The surface covered by this nanobody spans strands, loops and a short helix on its target, a MoaD/ThiS family protein from Myxococcia. All structures and outcomes here are computed predictions, untested by experiment.

Target sequence: MCWQTWRTILKVKASFFGPIKRPWPEQSRQLEVGEGCTVEQLLSGLGYSPQDMRRVAVVRNGKRASLGTGLEEGDDLRFVLLAGGG

Starting binder: QVQLQESGGGLVQPGGSLRLSCAASGTTFRIGKTGWYRQAPGKERELVASITPFGDIKYAESVEGRFTISRDNVKNTLYLQMNSLKPEDTAMYYCRDFFTGSWGQGTQVTVSS

This is the structural model for those sequences.
């Protein structure tokens, strides 16, 4: 989980594309996360299960990123469903 | 920062009902996973129920069938309907926003004859 005790709050943009389930009706939204939050922790806090996460690719600022990637102020995160085998 | 405020606790007889509420300010529970925890004296805090924005709900085995979690995204409020209350449900009940990791201050539920 992202936690916010003693830490700076960062603003990131999260967008969901394709047939992936969404935590809100609109395609994208700005979120506030704690410093040190990873992509995986963000998705877990939004309610995605580990199984959901295995089917998701994240593109951070135009580059493919891992679930372990730490978030930074102003990040643009795009989530897409992985197209089968890789 | 998110602020969570529980309410609705109290003293009730076995078999009775209570409805807990958790109002969130500074964030919305509709953007992430939320839930209820409880802590009885001498015990660790335990998850009672959780709900995701996708409608996925989980309950602790000890409360399934008796408790119902729900959320109102317009009012930004999380609820726990507790029916058929038992003495072992006596605890401080906390709401949690899993996205920020924040806890409320708690509301006491006491089930006693």
């Amino acid at each position: 989980m992202c936690w916010q005790t003693w830490r700076t709050i960062l603003k990131v943009k999260a967008s969901f594309f394709g047939p992936i389930k969404r935590p809100w009706p609109e395609q994208s939204r700005q979120l506030e996360v704690g410093e040190g939050c990873t992509v995986e922790q963000l998705l877990s806090g939004l309610g995605y299960s580990p199984q959901d996460m295995r089917r998701v690719a994240v593109v951070r600022n135009g580059k493919r990123a891992s679930l372990g990637t730490g978030l930074e102020e102003g990040d643009d995160l795009r989530f897409v469903l992985l197209a089968g085998g890789g | 920062q998110v602020q969570l405020q529980e309410s609705g606790g109290g003293l009730v007889q076995p078999g009775g009902s209570l409805r807990l509420s958790c109002a969130a300010s500074g964030t919305t529970f509709r953007i992430g996973k939320t839930g209820w925890y409880r802590q009885a004296p001498g015990k660790e805090r335990e998850l009672v129920a959780s709900i995701t924005p996708f409608g996925d709900i989980k309950y602790a085995e000890s409360v399934e069938g008796r408790f119902t979690i729900s959320r109102d995204n317009v009012k930004n409020t999380l609820y726990l309907q507790m029916n058929s209350l038992k003495p072992e449900d006596t605890a401080m009940y906390y709401c949690r926003d899993f996205f920020t990791g924040s806890w409320g201050q708690g509301t006491q539920v006491t089930v006693s004859s």

Numbering runs sequentially along each chain, without an antibody scheme. Initially, the binder's CDR2 loop lies against target Lys21 to Pro23 and Leu46 to Tyr48, while its CDR3 loop covers target Leu31, Leu42, Gly45 and Leu46. Every mutation is in the binder, and each mutant is made from and compared with the template, the best design so far.

What is the expected binding outcome of p.Thr28Asn with p.Phe99Leu?

Result: Probably improved binding, and both mutations enter the template. Binder position 28 grazes target Arg29 before and after. Leu99 keeps phenylalanine's contacts with target Leu42, Gly45 and Leu46 but trades Leu31 for Val33. The pose shifts, binder Thr100 meets target Glu32, and binder Asp56 loses its salt bridge to target Lys21. Neither mutation can be credited alone.

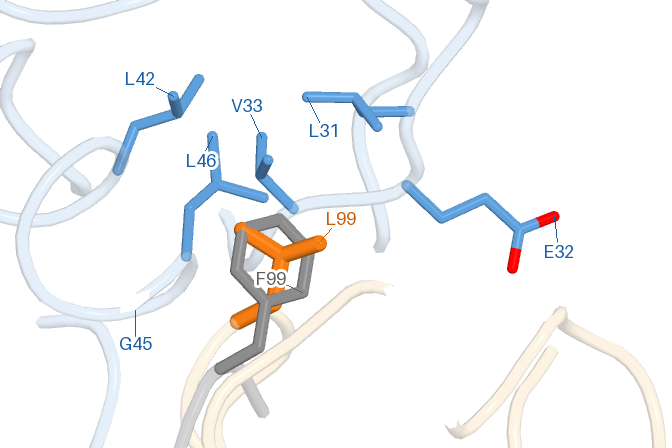
The p.Phe99Leu site, with the old side chain gray, the new one orange, and target residues including Val33, Leu42 and Leu46 blue. The close-ups each come from a single predicted structure, whose polar contacts are dashed; the text goes by what most predictions agree on, which may be fewer bonds.

Is p.Thr52Gln predicted to let the binder engage the target more strongly?

Result: No, far less strongly. Binder Thr52 rests on target Gly47, whereas the mutant cannot be placed reliably. Glycine allows a close approach, which may leave no room for the longer glutamine.

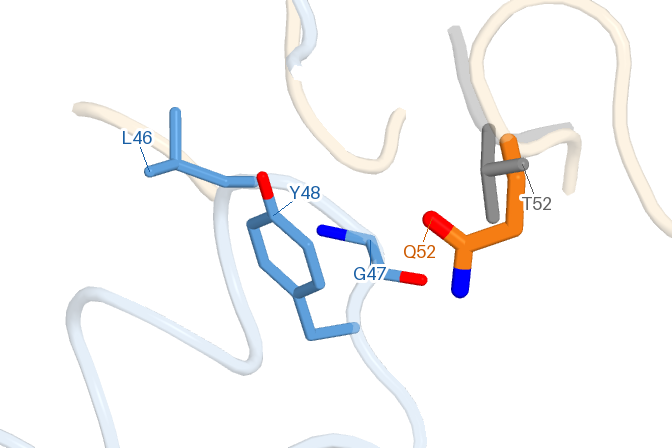
The p.Thr52Gln mutant laid onto the template's pose, beside target Leu46, Gly47 and Tyr48.

Would the p.Arg30Ser mutant be expected to bind better or worse than the template?

Result: Better, and it becomes the template. Neither residue holds a steady contact, but neighbouring binder Ile31 gains a backbone hydrogen bond to target Trp24. Binder Arg30 lies near target Arg29 in the starting design, so removing a positive charge may ease repulsion.

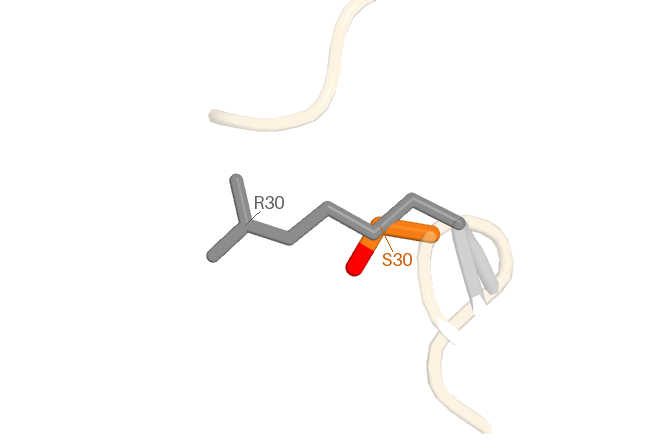
The p.Arg30Ser site, with no target residue close enough to draw.

Does p.Phe54Trp improve the binder's predicted affinity?

Result: No, predicted affinity drops. Both rings lie against target Lys21, Arg22, Pro23, Gly47 and Tyr48. Tryptophan adds a hydrogen bond to the target's Arg22 backbone, and binder Pro53 reaches target Leu46, but binder Ile31 loses its bond to target Trp24. Fitting the larger ring may disturb nearby contacts.

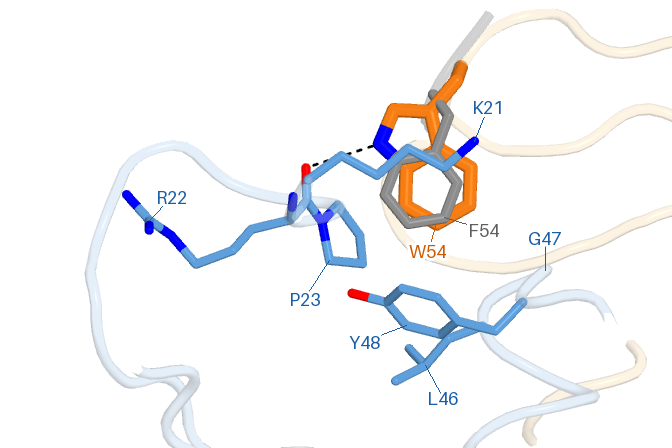
The p.Phe54Trp site, with target Lys21, Arg22, Pro23 and Tyr48.

How do p.Arg96Asp and p.Gly101Asn together change modelled binding?

Result: They erode it. Binder Arg96 brushes target Cys2 and Trp3, while Asp96 has no lasting partner. Binder position 101 swaps a faint contact with target Cys2 for one with Arg7. Either the charge reversal or the loss of glycine's flexibility could be responsible.

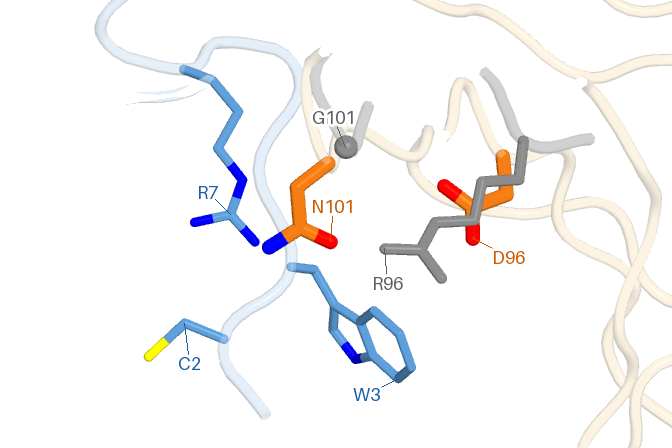
The p.Arg96Asp and p.Gly101Asn sites, with target Cys2, Trp3 and Arg7.

What binding outcome is expected from p.Ile31His?

Result: Probably improved binding, and the mutation is carried forward. His31 keeps the backbone hydrogen bond to target Trp24, while its packing moves from target Trp24 and Arg29 to Arg29 and Leu31. Binder Ser30 also gains a hydrogen bond to target Arg29. A flat, polar ring may suit this partly charged strand better than a branched hydrocarbon.

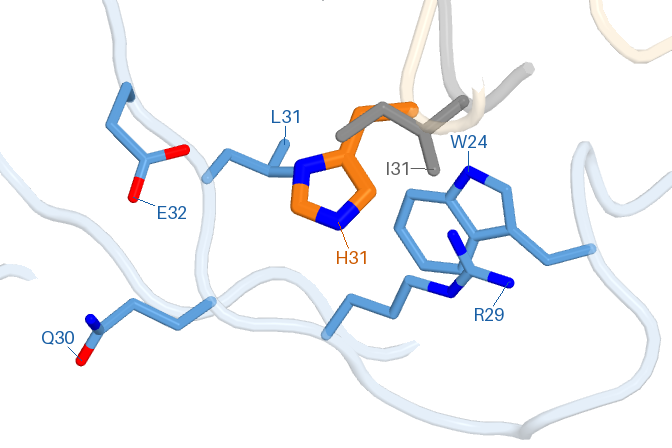
The p.Ile31His site, with target Trp24, Arg29 and Leu31.

Will p.Leu99Phe make the modelled binder hold the target more strongly?

Result: No, far less strongly. Binder Leu99 sits against target Gly45 and Leu46 and shares a backbone hydrogen bond with target Gly34. Restoring phenylalanine leaves no dependable pose. The starting design accommodates this ring, so the interface may have less room for it after the intervening changes.

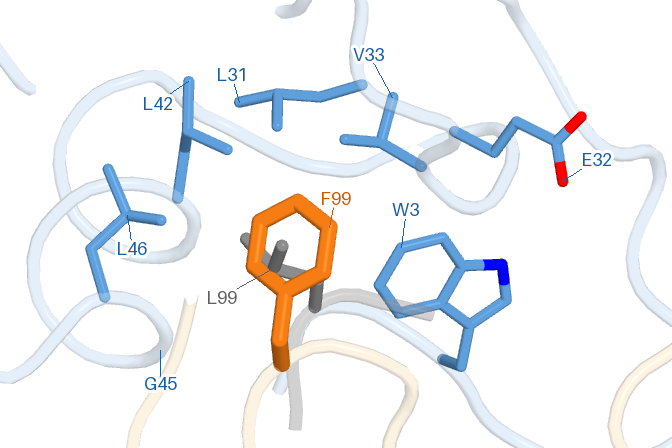
The p.Leu99Phe site, with target Leu31, Val33, Leu42 and Leu46.

Is the p.Leu99Tyr mutant predicted to bind better or worse than the template?

Result: Far worse. No convincing arrangement replaces the contacts of binder Leu99 with target Gly34, Gly45 and Leu46. Since phenylalanine fares similarly, aromatic bulk is a likelier cause than tyrosine's hydroxyl.

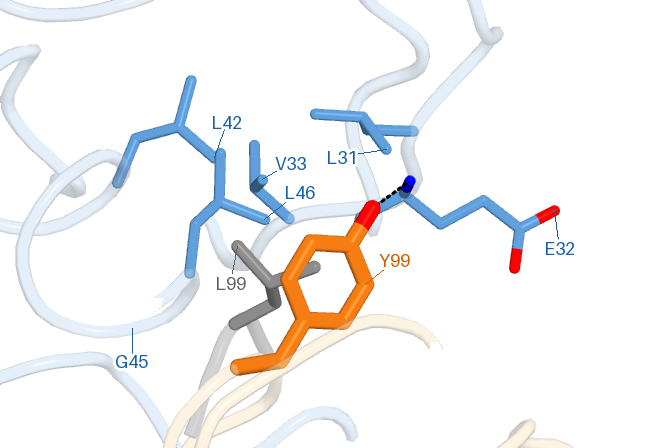
The p.Leu99Tyr site, with target Val33, Leu42, Gly45 and Leu46.

Does p.Thr100Ala raise the computed affinity?

Result: No, computed affinity is steady, and the template keeps Thr100. Alanine only skims target Ile9 and Glu32, which threonine presses against, but binder Leu99 gains contact with target Leu31, Val33 and Leu42. The losses and gains may cancel.

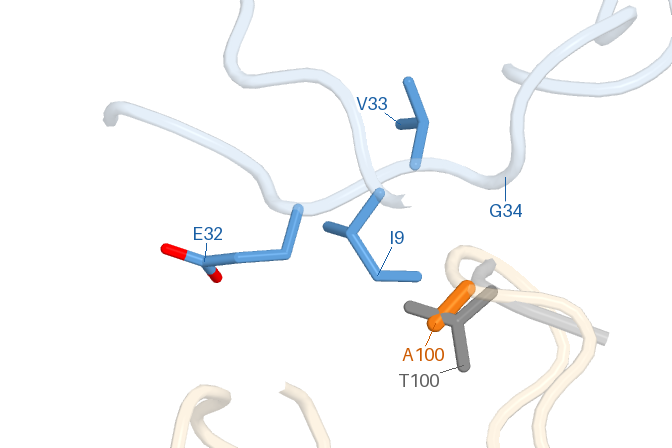
The p.Thr100Ala site, with target Ile9, Glu32, Val33 and Gly34.

How does p.Phe54Ser with p.Ser102Lys change predicted binding?

Result: It erodes binding severely. Ser54 replaces the ring's broad packing with a backbone hydrogen bond to target Pro23. Binder position 102, previously free, bonds to the target's Trp6 backbone. Binder Lys33 and Pro53 gain packing, but binder Ser30 loses its bond to target Arg29. Losing the ring is a plausible cause, though the pairing prevents certainty.

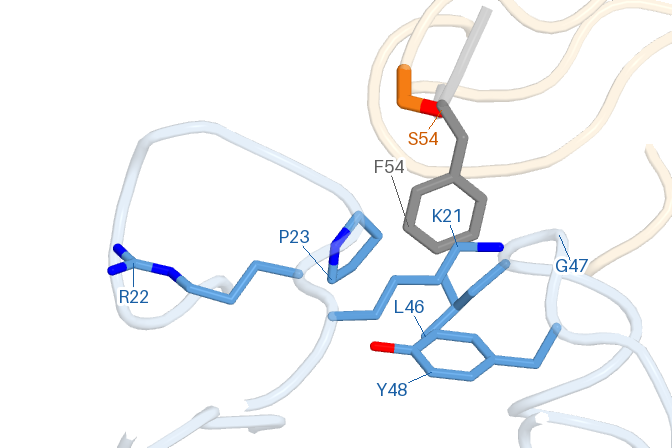
The p.Phe54Ser site, with target Lys21, Pro23, Gly47 and Tyr48.

What is the expected effect of p.Phe54Ile with p.Leu99Pro?

Result: Probably greatly diminished binding. The mutant finds no trustworthy pose. Isoleucine lacks the flat face that covers target Lys21 to Pro23, while proline restricts the backbone and lacks an amide hydrogen, possibly disrupting the bond to target Gly34. Their effects cannot be separated.

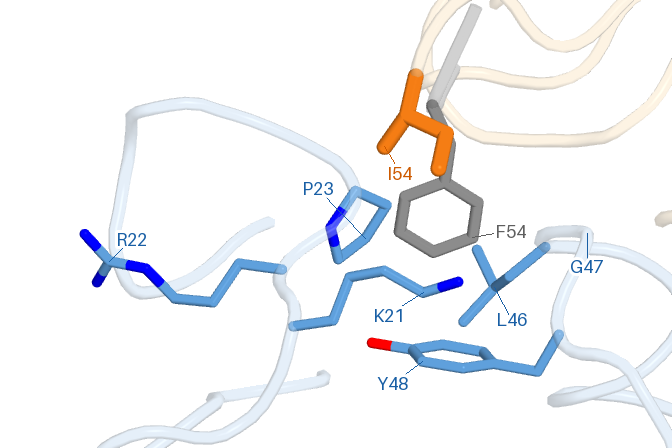
The p.Phe54Ile site, with the mutant laid onto the template's pose near target Lys21, Pro23 and Tyr48.

Is p.Thr52Gly expected to make the binder engage more strongly?

Result: No, far less strongly. The contact with target Gly47 disappears, although binder Pro53 and Trp103 pick up target Leu46 and Trp3, respectively. Taken with the glutamine mutant, this suggests that position 52 needs a compact side chain to fill a narrow gap.

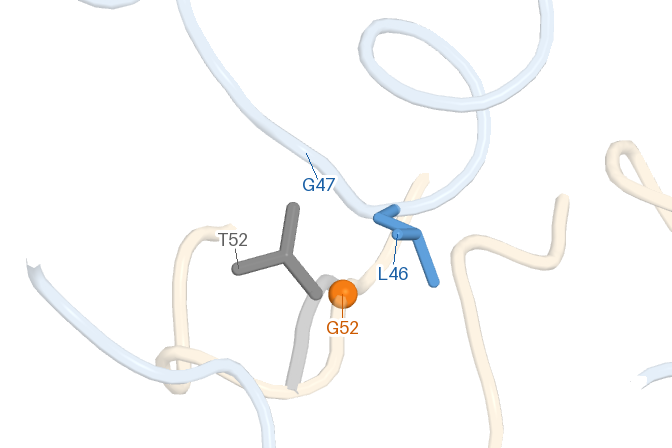
The p.Thr52Gly site, with target Leu46 and Gly47.

Would predicted binding be better or worse with p.Asn28Gly?

Result: Far worse than the template. Binder Asn28 merely grazes target Glu32, and glycine has no stable contact, so direct interactions explain little. Despite new packing elsewhere, binder Val2 loses target Ile9 and binder Ser30 loses its bond to target Arg29. Glycine may loosen the CDR1 loop.

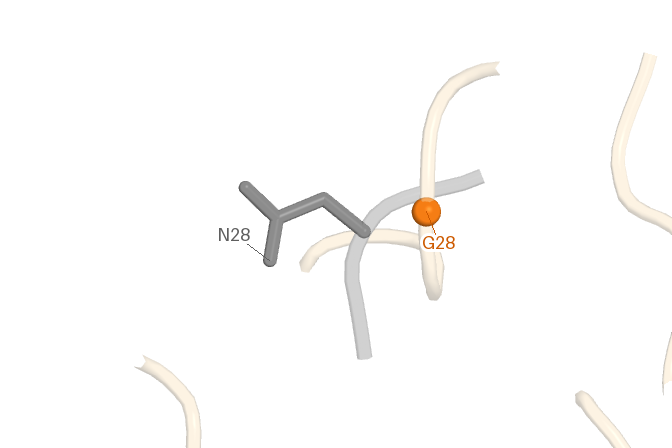
The p.Asn28Gly site, with the template laid onto the mutant's pose and no target residue near enough to draw.

Does p.Pro53Val improve modelled affinity?

Result: No, modelled affinity drops. Valine retains the contact with target Pro23 and adds packing and a backbone hydrogen bond with target Leu46, while binder Leu99 reaches target Leu42. These gains do not explain the decline; proline's rigidity may help shape CDR2.

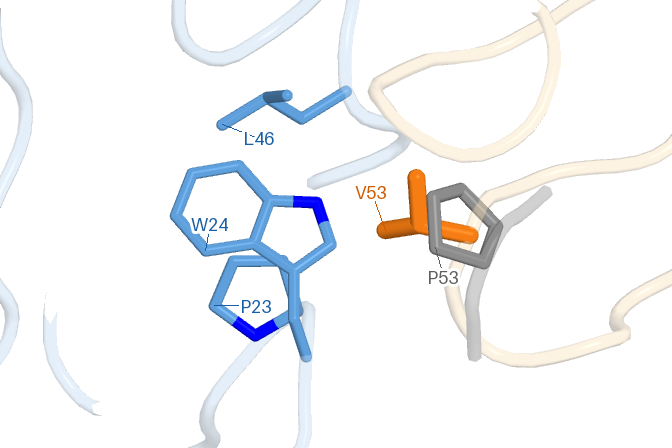
The p.Pro53Val site, with target Pro23, Trp24 and Leu46.

How do p.Phe98Trp and p.Leu99Glu together alter computed binding?

Result: They erode it sharply. In the template, Phe98 lightly touches target Gly45 and Leu99 covers target Gly45 and Leu46, whereas the mutant has no reliable placement. Burying a charge on this nonpolar patch is probably costly, though the larger ring may contribute.

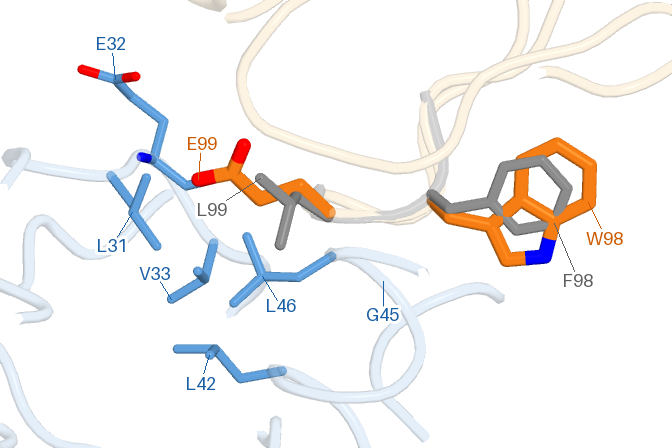
The p.Phe98Trp and p.Leu99Glu mutant laid onto the template's pose, near target Leu42, Gly45 and Leu46.

What is the expected binding outcome of p.Gly101Pro?

Result: Probably unchanged binding, so the template stays. Glycine's glancing contacts with target Cys2, Trp3 and Thr5 give way to proline packing against target Gly34. Binder Thr100 loses target Glu32, perhaps offsetting that gain.

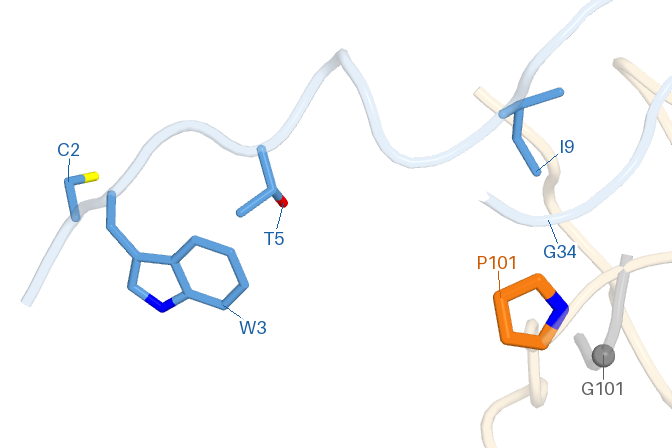
The p.Gly101Pro site, with target Cys2, Trp3, Thr5 and Gly34.

With His31 now in the template, is p.Phe54Trp predicted to make the binder engage more strongly?

Result: No, less strongly. Tryptophan again covers the same target residues as phenylalanine. Binder Lys33 and Phe98 gain packing, but binder Thr52 loses target Gly47. On both templates, the bigger ring appears to cost a contact elsewhere.

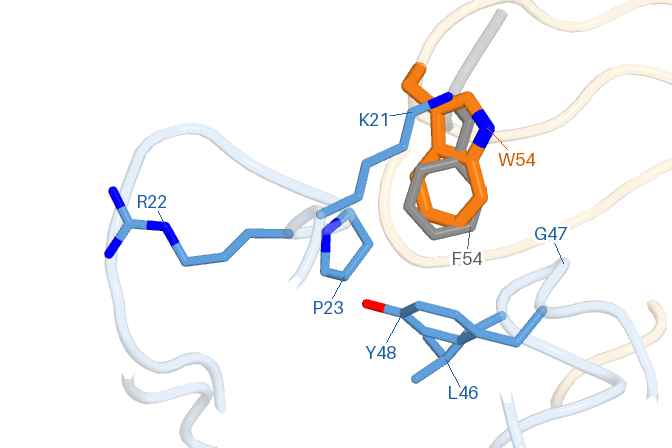
The p.Phe54Trp site, with target Arg22, Pro23, Gly47 and Tyr48.

Would the p.Ser102Leu mutant be expected to bind better or worse than the template?

Result: Neither; about the same, and it is not kept. Serine has no steady partner, and leucine only brushes target Trp6 and Ile9, suggesting a peripheral position. Binder Thr27 gains packing and a hydrogen bond with target Glu32, without evident benefit.

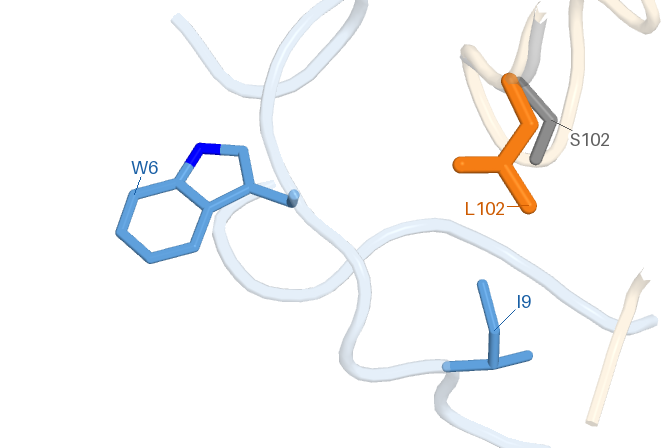
The p.Ser102Leu site, with target Trp6 and Ile9.

The best design overall carries p.Thr28Asn, p.Arg30Ser, p.Ile31His and p.Phe99Leu. It is predicted to bind far better than the starting design, with a confidently modelled interface.

Final binder: QVQLQESGGGLVQPGGSLRLSCAASGTNFSHGKTGWYRQAPGKERELVASITPFGDIKYAESVEGRFTISRDNVKNTLYLQMNSLKPEDTAMYYCRDFLTGSWGQGTQVTVSS

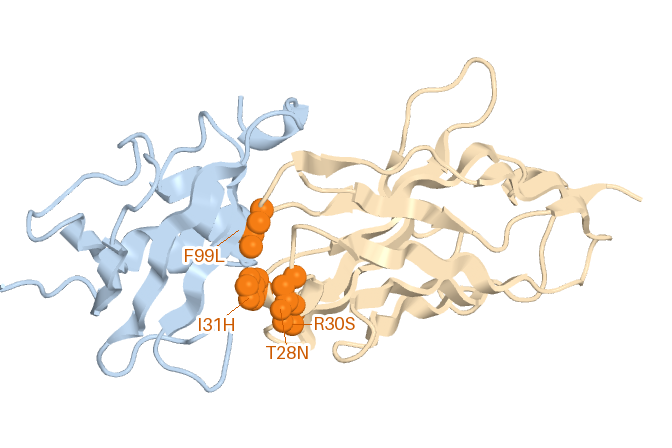
The whole final complex, with the target pale blue, the binder pale orange, and side chains that differ from the start as orange spheres.

For this target, the predictions favor two nonpolar anchors. Binder Leu99 fits against target Gly45 and Leu46 while bonding to the Gly34 backbone. Binder Phe54 spreads its ring across target Lys21 to Pro23, Gly47 and Tyr48, supported by the binder's compact Thr52 and rigid Pro53.

Around these anchors, they favor a small, uncharged Ser30 and a flat, polar His31 on the binder, both meeting target Arg29. Backbone hydrogen bonds join binder His31 to target Trp24 and binder Lys33 to target Gly45, while binder Arg96 engages target Trp3. Binder positions 100, 101 and 102 tolerate alanine, proline and leucine, respectively.

The predictions argue against an aromatic ring at binder position 99 in the refined interface, tryptophan at 54, glutamine or glycine at 52, valine at 53 and glycine at 28. Serine or isoleucine at 54, proline or glutamate at 99 and aspartate at 96 also look unfavorable, though only on evidence from paired mutations. Preserving fit and loop shape appears to matter more than adding contacts.